A tyrosine, set in a loop near an arginine, was the landmark of this site, and around it lay helices bearing a mix of hydrophobic and polar side chains. The target was a Lon N-terminal domain-containing protein from Chloroflexota.

This was the target sequence: MVSTTLRLFPLRTVLFPGMGLPIQIFEPRYHQLLAECMEADEPFGIVLLQAGSEVGDADAIPHDVGTTARIESASPIGGGRVMVQTRGERRFRILALHHDRPFLTADIEYPVGEPGEVPPSLLEAVTTAFEQVQRFRQLVDGVYRRSVQIPQSPDALVDAVGTAAADVLPPRLLQPLIETFDGRRRLERADALLEPLIRGAHQQAQRAVSERWGGVERRN

The binder, a helical miniprotein of 63 residues, began as: SLEEVYDRFKEEQTALIIQEYKEELEEKGENDPEAREELRRELRRDLENLKRMKVLLMSDERR

Structure prediction before any mutation:
Amino acid sequence: MVSTTLRLFPLRTVLFPGMGLPIQIFEPRYHQLLAECMEADEPFGIVLLQAGSEVGDADAIPHDVGTTARIESASPIGGGRVMVQTRGERRFRILALHHDRPFLTADIEYPVGEPGEVPPSLLEAVTTAFEQVQRFRQLVDGVYRRSVQIPQSPDALVDAVGTAAADVLPPRLLQPLIETFDGRRRLERADALLEPLIRGAHQQAQRAVSERWGGVERRN
Amino acid sequence: SLEEVYDRFKEEQTALIIQEYKEELEEKGENDPEAREELRRELRRDLENLKRMKVLLMSDERR
């Protein structure tokens, strides 16, 4: 059964469902968090810190909504540090914070989004823009793929847009995407990010193409 | 130039796409005209996509 109390790892990054996120753990309290989650085979919660808060600050204030992170692997990297590969799973809302442990914990809920009617033109616009972003990312990777996988649901599409945007847009612009549970409003917020996202992906593609196939100075 | 670099990428990808097309054609067999026509449409689509991607890549950022 999923517990209603969750261990929290505050970051200055927004995690989306399906998104991979490597993190480094080096503080004793977070080694404890990692050990507990691995022993229990439980995810922890990643939450964005509010402006002005510090990750190491005992008074750090997280935003109210975060995403659970499943531990995929953990590898020592020297100096008492561990590299942890995580993957986002479910968005959650904090109901109550607890400060009685070395790290934040919270009573949480998993909100159920309203299945609202999504305008077909809005869905098509976001899908088309996402396809364009993905083609620019193919150029970054240096490969052409015949098909571009499009997530099957509007929520998954928004999460994919947010994941791509995390490379190029600041977290404060991404947090509203996870805080919104109404399907139509989520898609509208994703749509608003498409112009800067496409612009960023375009610039990355231009740089990657220039660097990968540049002239004689490849190794000089 | 960016255009020259992209044209090399396109030439390399076109060769890979044509090779994949040939391999898929052999897997589908010579006696399936619908499958062969579908593969031809896919090939044409891939080549057109590479042309379209060039146009997108070379466009100016005007915003």

Every structure and effect described here is a prediction from a structural model, plausible but never checked by experiment. As we go, positions up to 63 are the binder's, and those above 100 are the target's.

Round one made the substitution L56D, which ranked better and became the incumbent, the best design so far and the basis for the next round. The starting design could not be placed reliably on the target. Now D56, on the binder's second helix, rested against the target's F136 and made a backbone hydrogen bond to H202. With no earlier pose for comparison, the reason for aspartate's advantage remained unclear.

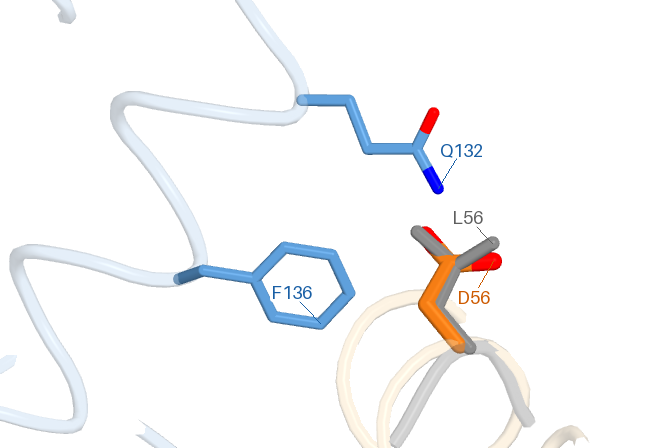
L56D is shown beside the target's Q132 and F136, with the old side chain in gray, the new one in orange and target residues in blue. In every panel, a dashed line is a polar contact in that particular model; some don't hold up in repeat predictions, and the text doesn't count them.

Next door, L57N ranked far worse in round two. The leucine had nestled against L139, A205 and Q206, with backbone hydrogen bonds to H202 and Q206. With asparagine, the binder had no dependable pose. A small polar amide was probably a poor replacement for leucine on this largely nonpolar patch.

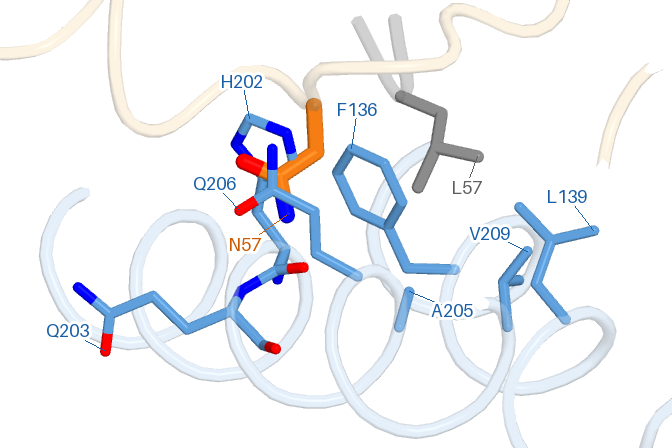
L57N is laid onto the earlier design's pose, among target residues including L139, H202, A205 and Q206.

In round three, R8W/E42I made predicted binding far weaker. R8, on the first helix, had leaned on the target's W213, while E42, on the second, had formed a salt bridge with R146. No trustworthy pose survived. The bulky tryptophan, the lost negative charge or both could have been responsible.

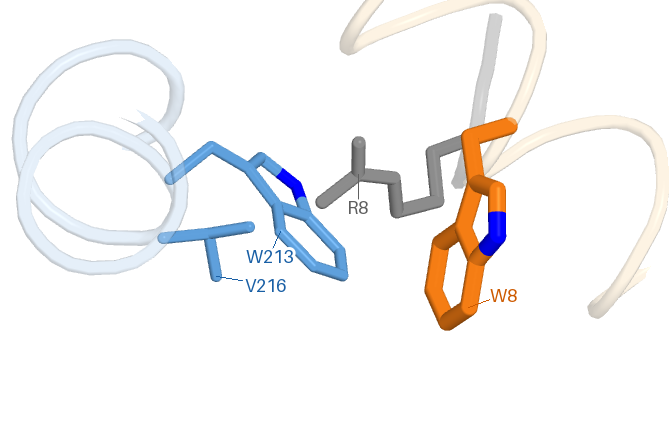
R8W appears with the target's W213 and V216.

Round four brought K10Q/S59K, which ranked better and was carried forward. Position 10, on the first helix, had no lasting contact with the target before or after, and position 59, at the end of the second, only grazed H202 and Q206 either way. The contacts did not explain the gain.

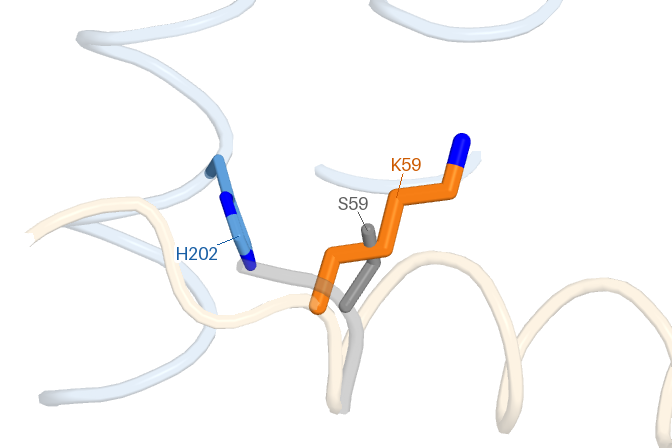
S59K is seen beside the target's H202.

V5A/I17L, in round five, was predicted to boost binding greatly, and both substitutions joined the incumbent. These first-helix positions kept their partners: V209 and W213 for residue 5, and the loop tyrosine, Y144, for residue 17. Nearby, R8 gained a hydrogen bond to the backbone of W213, and F9 came to rest on that tryptophan. Perhaps the smaller alanine let the helix settle closer, or perhaps leucine fitted the tyrosine better, but neither was tested alone.

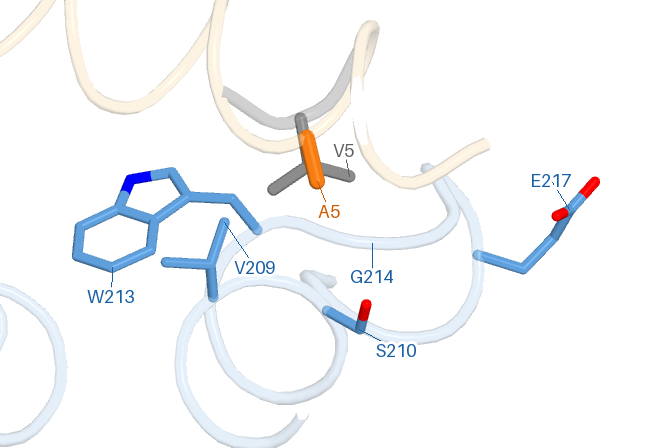
V5A is drawn with the target's V209, S210, W213, G214 and E217.

Round six tried F9Y, and the design ranked worse. The phenylalanine had reached from the first helix to L139, G142, V143 and W213. Tyrosine kept only L139 and W213, and E42 stopped packing against R146. A new hydrogen bond from D56 to Q132 and contact between L57 and F136 did not compensate. The added hydroxyl may have been hard to accommodate in such hydrophobic surroundings.

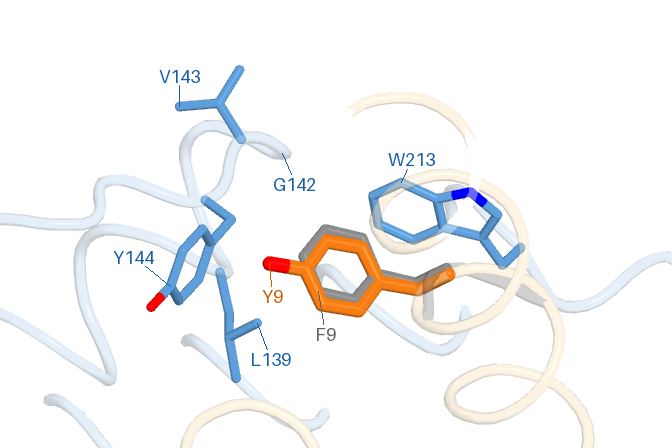
F9Y is shown among the target's L139, G142, V143, Y144 and W213.

With D60G in round seven, predicted binding was stronger, giving a new incumbent. The aspartate, in the tail after the second helix, had no stable partner, and glycine merely brushed H202. Around it, however, D56 now touched Q132, E61 made a backbone hydrogen bond to Q132, and R62 reached A129, although L57 lost its backbone bond to Q206. Glycine's flexibility plausibly let the tail turn and lie along the target.

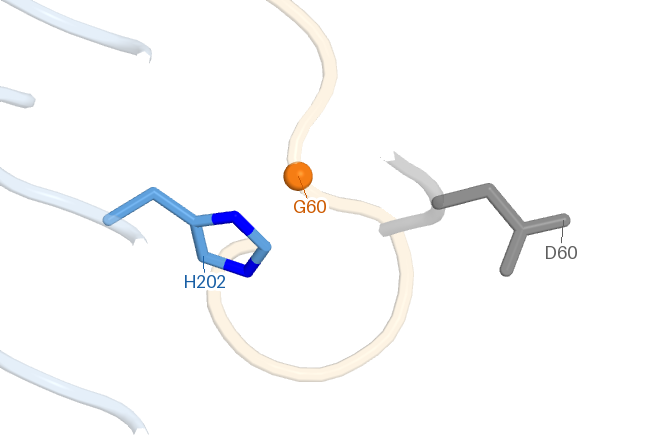
D60G appears near the target's H202, with the old binder laid onto the new pose.

Round eight's A5H/R8Y was predicted to destabilize the complex. Histidine kept alanine's contacts and added hydrogen bonds to E217 and the backbone of S210. Tyrosine traded arginine's bond to the W213 backbone for packing against W213 and V216. Elsewhere, backbone bonds to H202 and Q206 returned, but D56 and E61 let go of Q132, and R62 left A129. The richer local contacts may have come at the expense of the overall fit.

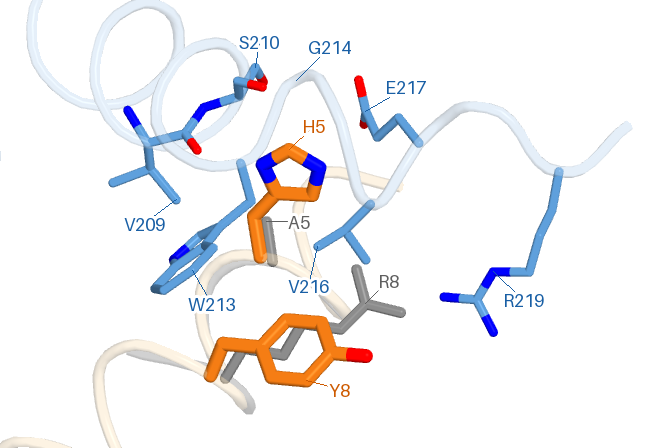
A5H/R8Y is drawn with target residues including V209, S210, W213, V216 and E217.

F9E/L17E ranked far worse in round nine. F9 had been lying against L139, V143 and W213, and L17 against Y144, whereas the variant could not be positioned with any certainty. Burying a carboxylate against nonpolar groups is costly, which likely explained the result, though the share of each substitution was unknown.

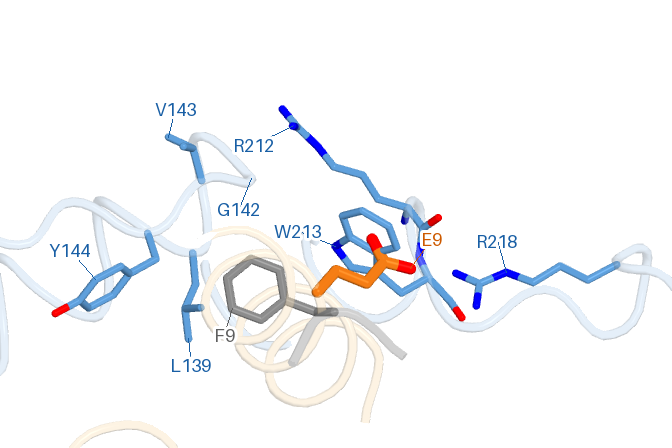
F9E is laid onto the earlier design's pose, near target residues including L139, V143 and W213.

In round ten, L57H/E61S was predicted to diminish binding sharply. Histidine retained L139, A205, Q206 and the backbone bond to H202, but it lost leucine's contact with V209, as did the binder's L2. Serine preserved the backbone bond from position 61 to Q132. New contacts from Q13 to G142 and from R62 to L194 were no rescue. Together with L57N, this suggested a preference for a nonpolar residue at 57, although E61S might have contributed.

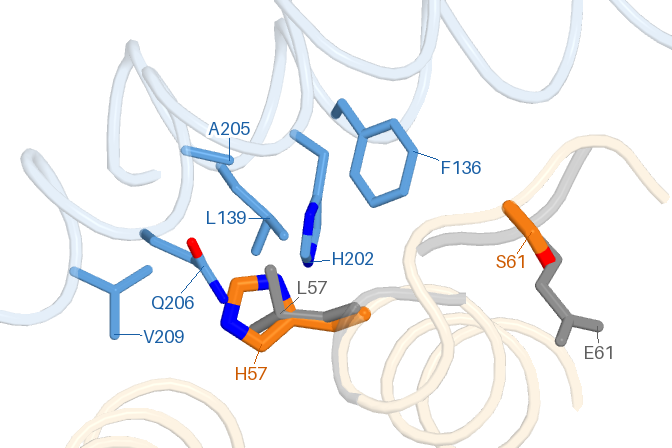
L57H/E61S is shown with the target's F136, L139, H202, A205, Q206 and V209.

Round eleven tested L50M, and predicted binding was weaker. Both side chains reached from the second helix to Y144. Farther along, L57 regained its backbone bond to Q206, while D56 slipped off Q132 and R62 lost both A129 and its hydrogen bond to the D191 backbone. Branched leucine may have seated the helix more firmly than flexible methionine did.

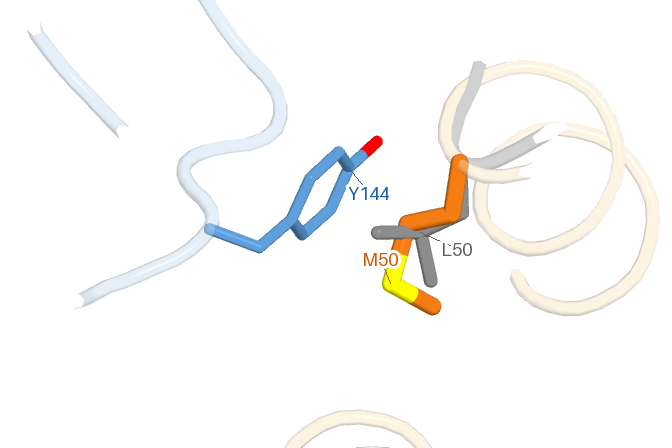
L50M is seen beside the target's Y144.

The pair in round twelve, L2M/D56E, ranked worse. Methionine met Q206 and V209 as leucine had, and glutamate met Q132 and F136 as aspartate had. L57 again picked up the bond to Q206, but the tail loosened: E61 parted from Q132, and R62 from A129 and the D191 backbone. Either longer side chain could have nudged the binder out of place.

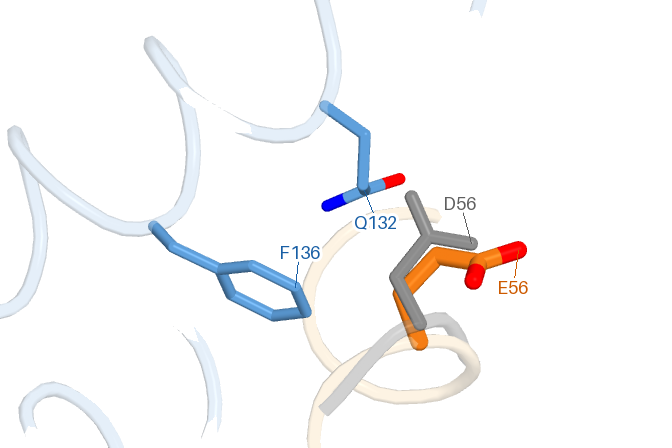
D56E appears with the target's Q132 and F136.

For round thirteen, N49L/D56N was predicted to diminish binding. N49, on the second helix, had both touched Y144 and hydrogen-bonded to it. Leucine stayed against the tyrosine and reached R135, but could not make that bond, and Q13 also lost its bond to the Y144 backbone. N56 kept F136 and gave up Q132. Poorer hydrogen bonding around the tyrosine was one plausible cause, and the missing charge at 56 was another.

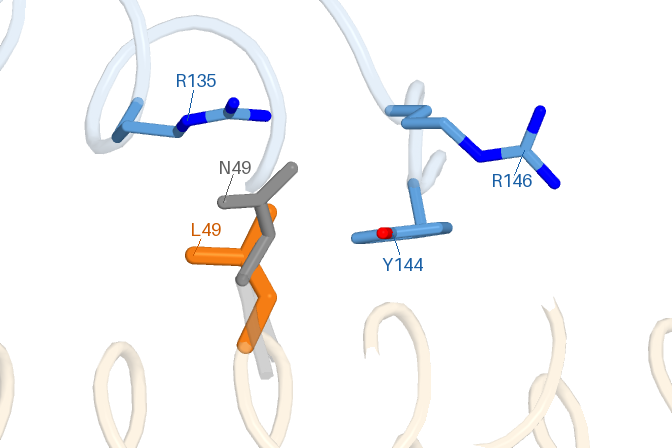
N49L is drawn with the target's R135, Y144 and R146.

Round fourteen introduced D46M, which ranked far worse. From the second helix, the aspartate had hydrogen-bonded to Y144 and formed a salt bridge with R146. Methionine still touched both but offered neither polar interaction. The binder's E20 and E24 took up salt bridges with R146, while the tail lost some of its hold. It seemed that charge elsewhere could not replace a carboxylate placed to serve tyrosine and arginine together.

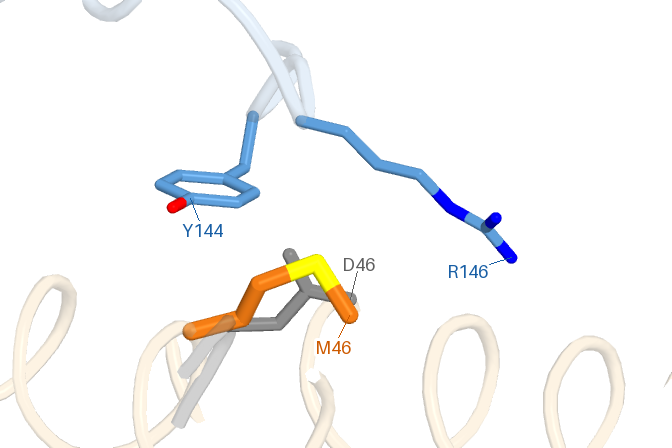
D46M is shown beside the target's Y144 and R146.

Predicted binding was much weaker with Q13F in round fifteen. The glutamine, on the first helix, had lain against Y144 and hydrogen-bonded to its backbone. Phenylalanine spread across G142, V143 and Y144 without that bond, and elsewhere E12 left W213 while D56 and E61 left Q132. Covering a backbone polar group without giving it a partner probably cost more than the extra packing returned.

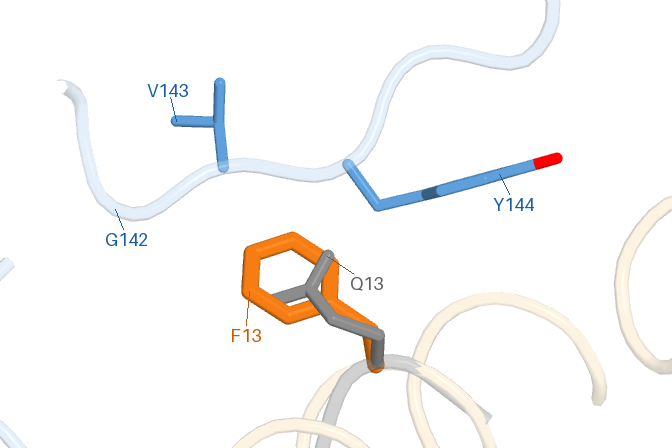
Q13F appears with the target's G142, V143 and Y144.

In round sixteen, E12Y ranked about the same, so the incumbent stayed. Either side chain rested on W213 from the first helix. L57 gained contact with F136, and Q13 lost its bond to the Y144 backbone. An aromatic ring at this position apparently offered no net advantage.

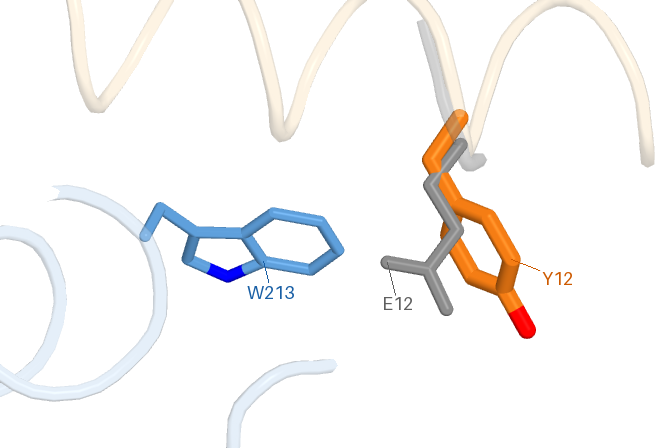
E12Y is seen next to the target's W213.

Round seventeen's F9Y/M53F was predicted to destabilize the complex severely. This time the tyrosine kept phenylalanine's contacts and added a hydrogen bond to the V143 backbone. M53, on the second helix, had spanned R135, L139 and Y144, but F53 reached only R135. Salt bridges from E20 and E24 to R146 did not offset the loss. Since F9Y alone had done less harm in an earlier incumbent, the rigid ring at 53 may have added to the damage, though it was never tried alone.

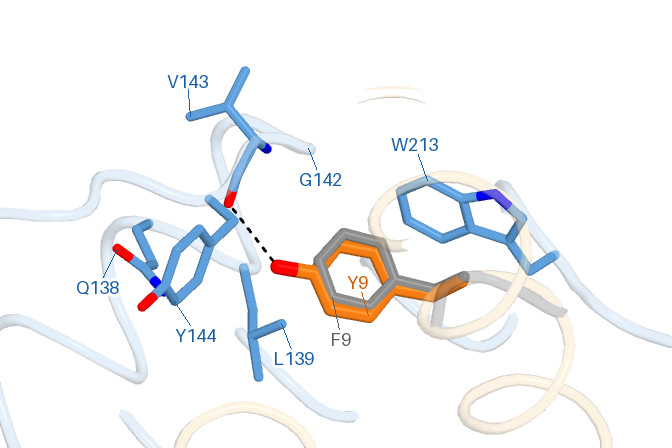
F9Y is drawn among target residues including L139, V143, Y144 and W213.

E12R/R62Y ranked worse in round eighteen. Position 12 still touched W213. In the tail, R62 had lain against A129 and I198 and held D191 through a salt bridge and a hydrogen bond to its backbone, whereas tyrosine found no lasting partner. The bonds from Q13 to Y144 and from E61 to Q132 also went, as did E42's salt bridge, despite new backbone bonds to H202 and Q206. Losing the tail's anchor was a likely cause, but the charge reversal at 12 could not be excluded.

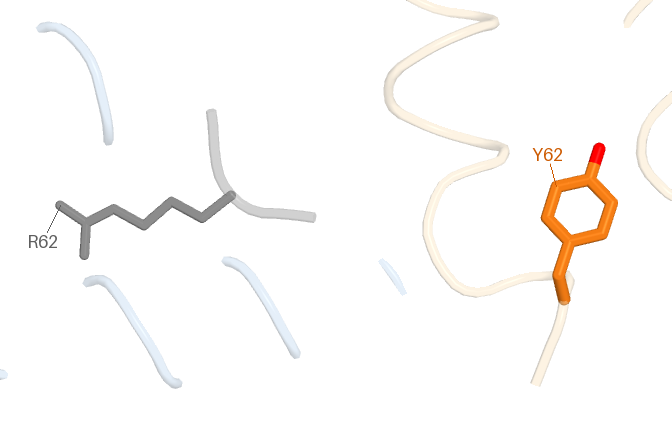
R62Y is shown with the old binder laid onto the new pose and no target residue close enough to draw.

The best design overall was therefore the incumbent from round seven, carrying V5A/K10Q/I17L/L56D/S59K/D60G. It ranked far better than the start, and its interface was predicted with confidence.

Its sequence was: SLEEAYDRFQEEQTALLIQEYKEELEEKGENDPEAREELRRELRRDLENLKRMKVDLMKGERR

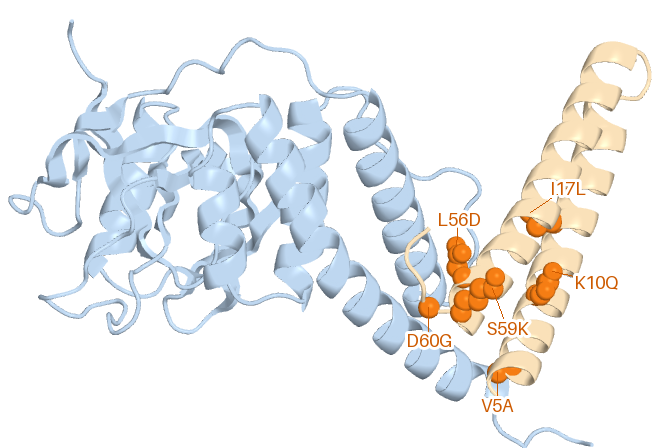
The whole final complex is shown with the target in pale blue, the binder in pale orange and the side chains that differ from the start as orange spheres.

So what did this target want from a binder? At the loop bearing Y144 and R146, the predictions favored well-placed polar partners, most clearly the binder's D46 and Q13, accompanied by N49 and E42, with leucines at 17 and 50 against the tyrosine. Across the nonpolar surface of L139, V143, A205, V209 and W213, they favored phenylalanine at 9 and leucine at 57. Paired substitutions gave more tentative support to a small residue at 5 and methionine at 53. Toward the tail, the preferred arrangement was aspartate at 56, glycine at 60 and probably arginine at 62 reaching D191.

The things to avoid, by these predictions, were polar groups at 9 and 57 and hydrophobic replacements for the hydrogen-bonding residues at 13 and 46. Extra bulk also deserved suspicion, because several variants that kept or gained local contacts loosened the tail and had weaker predicted binding.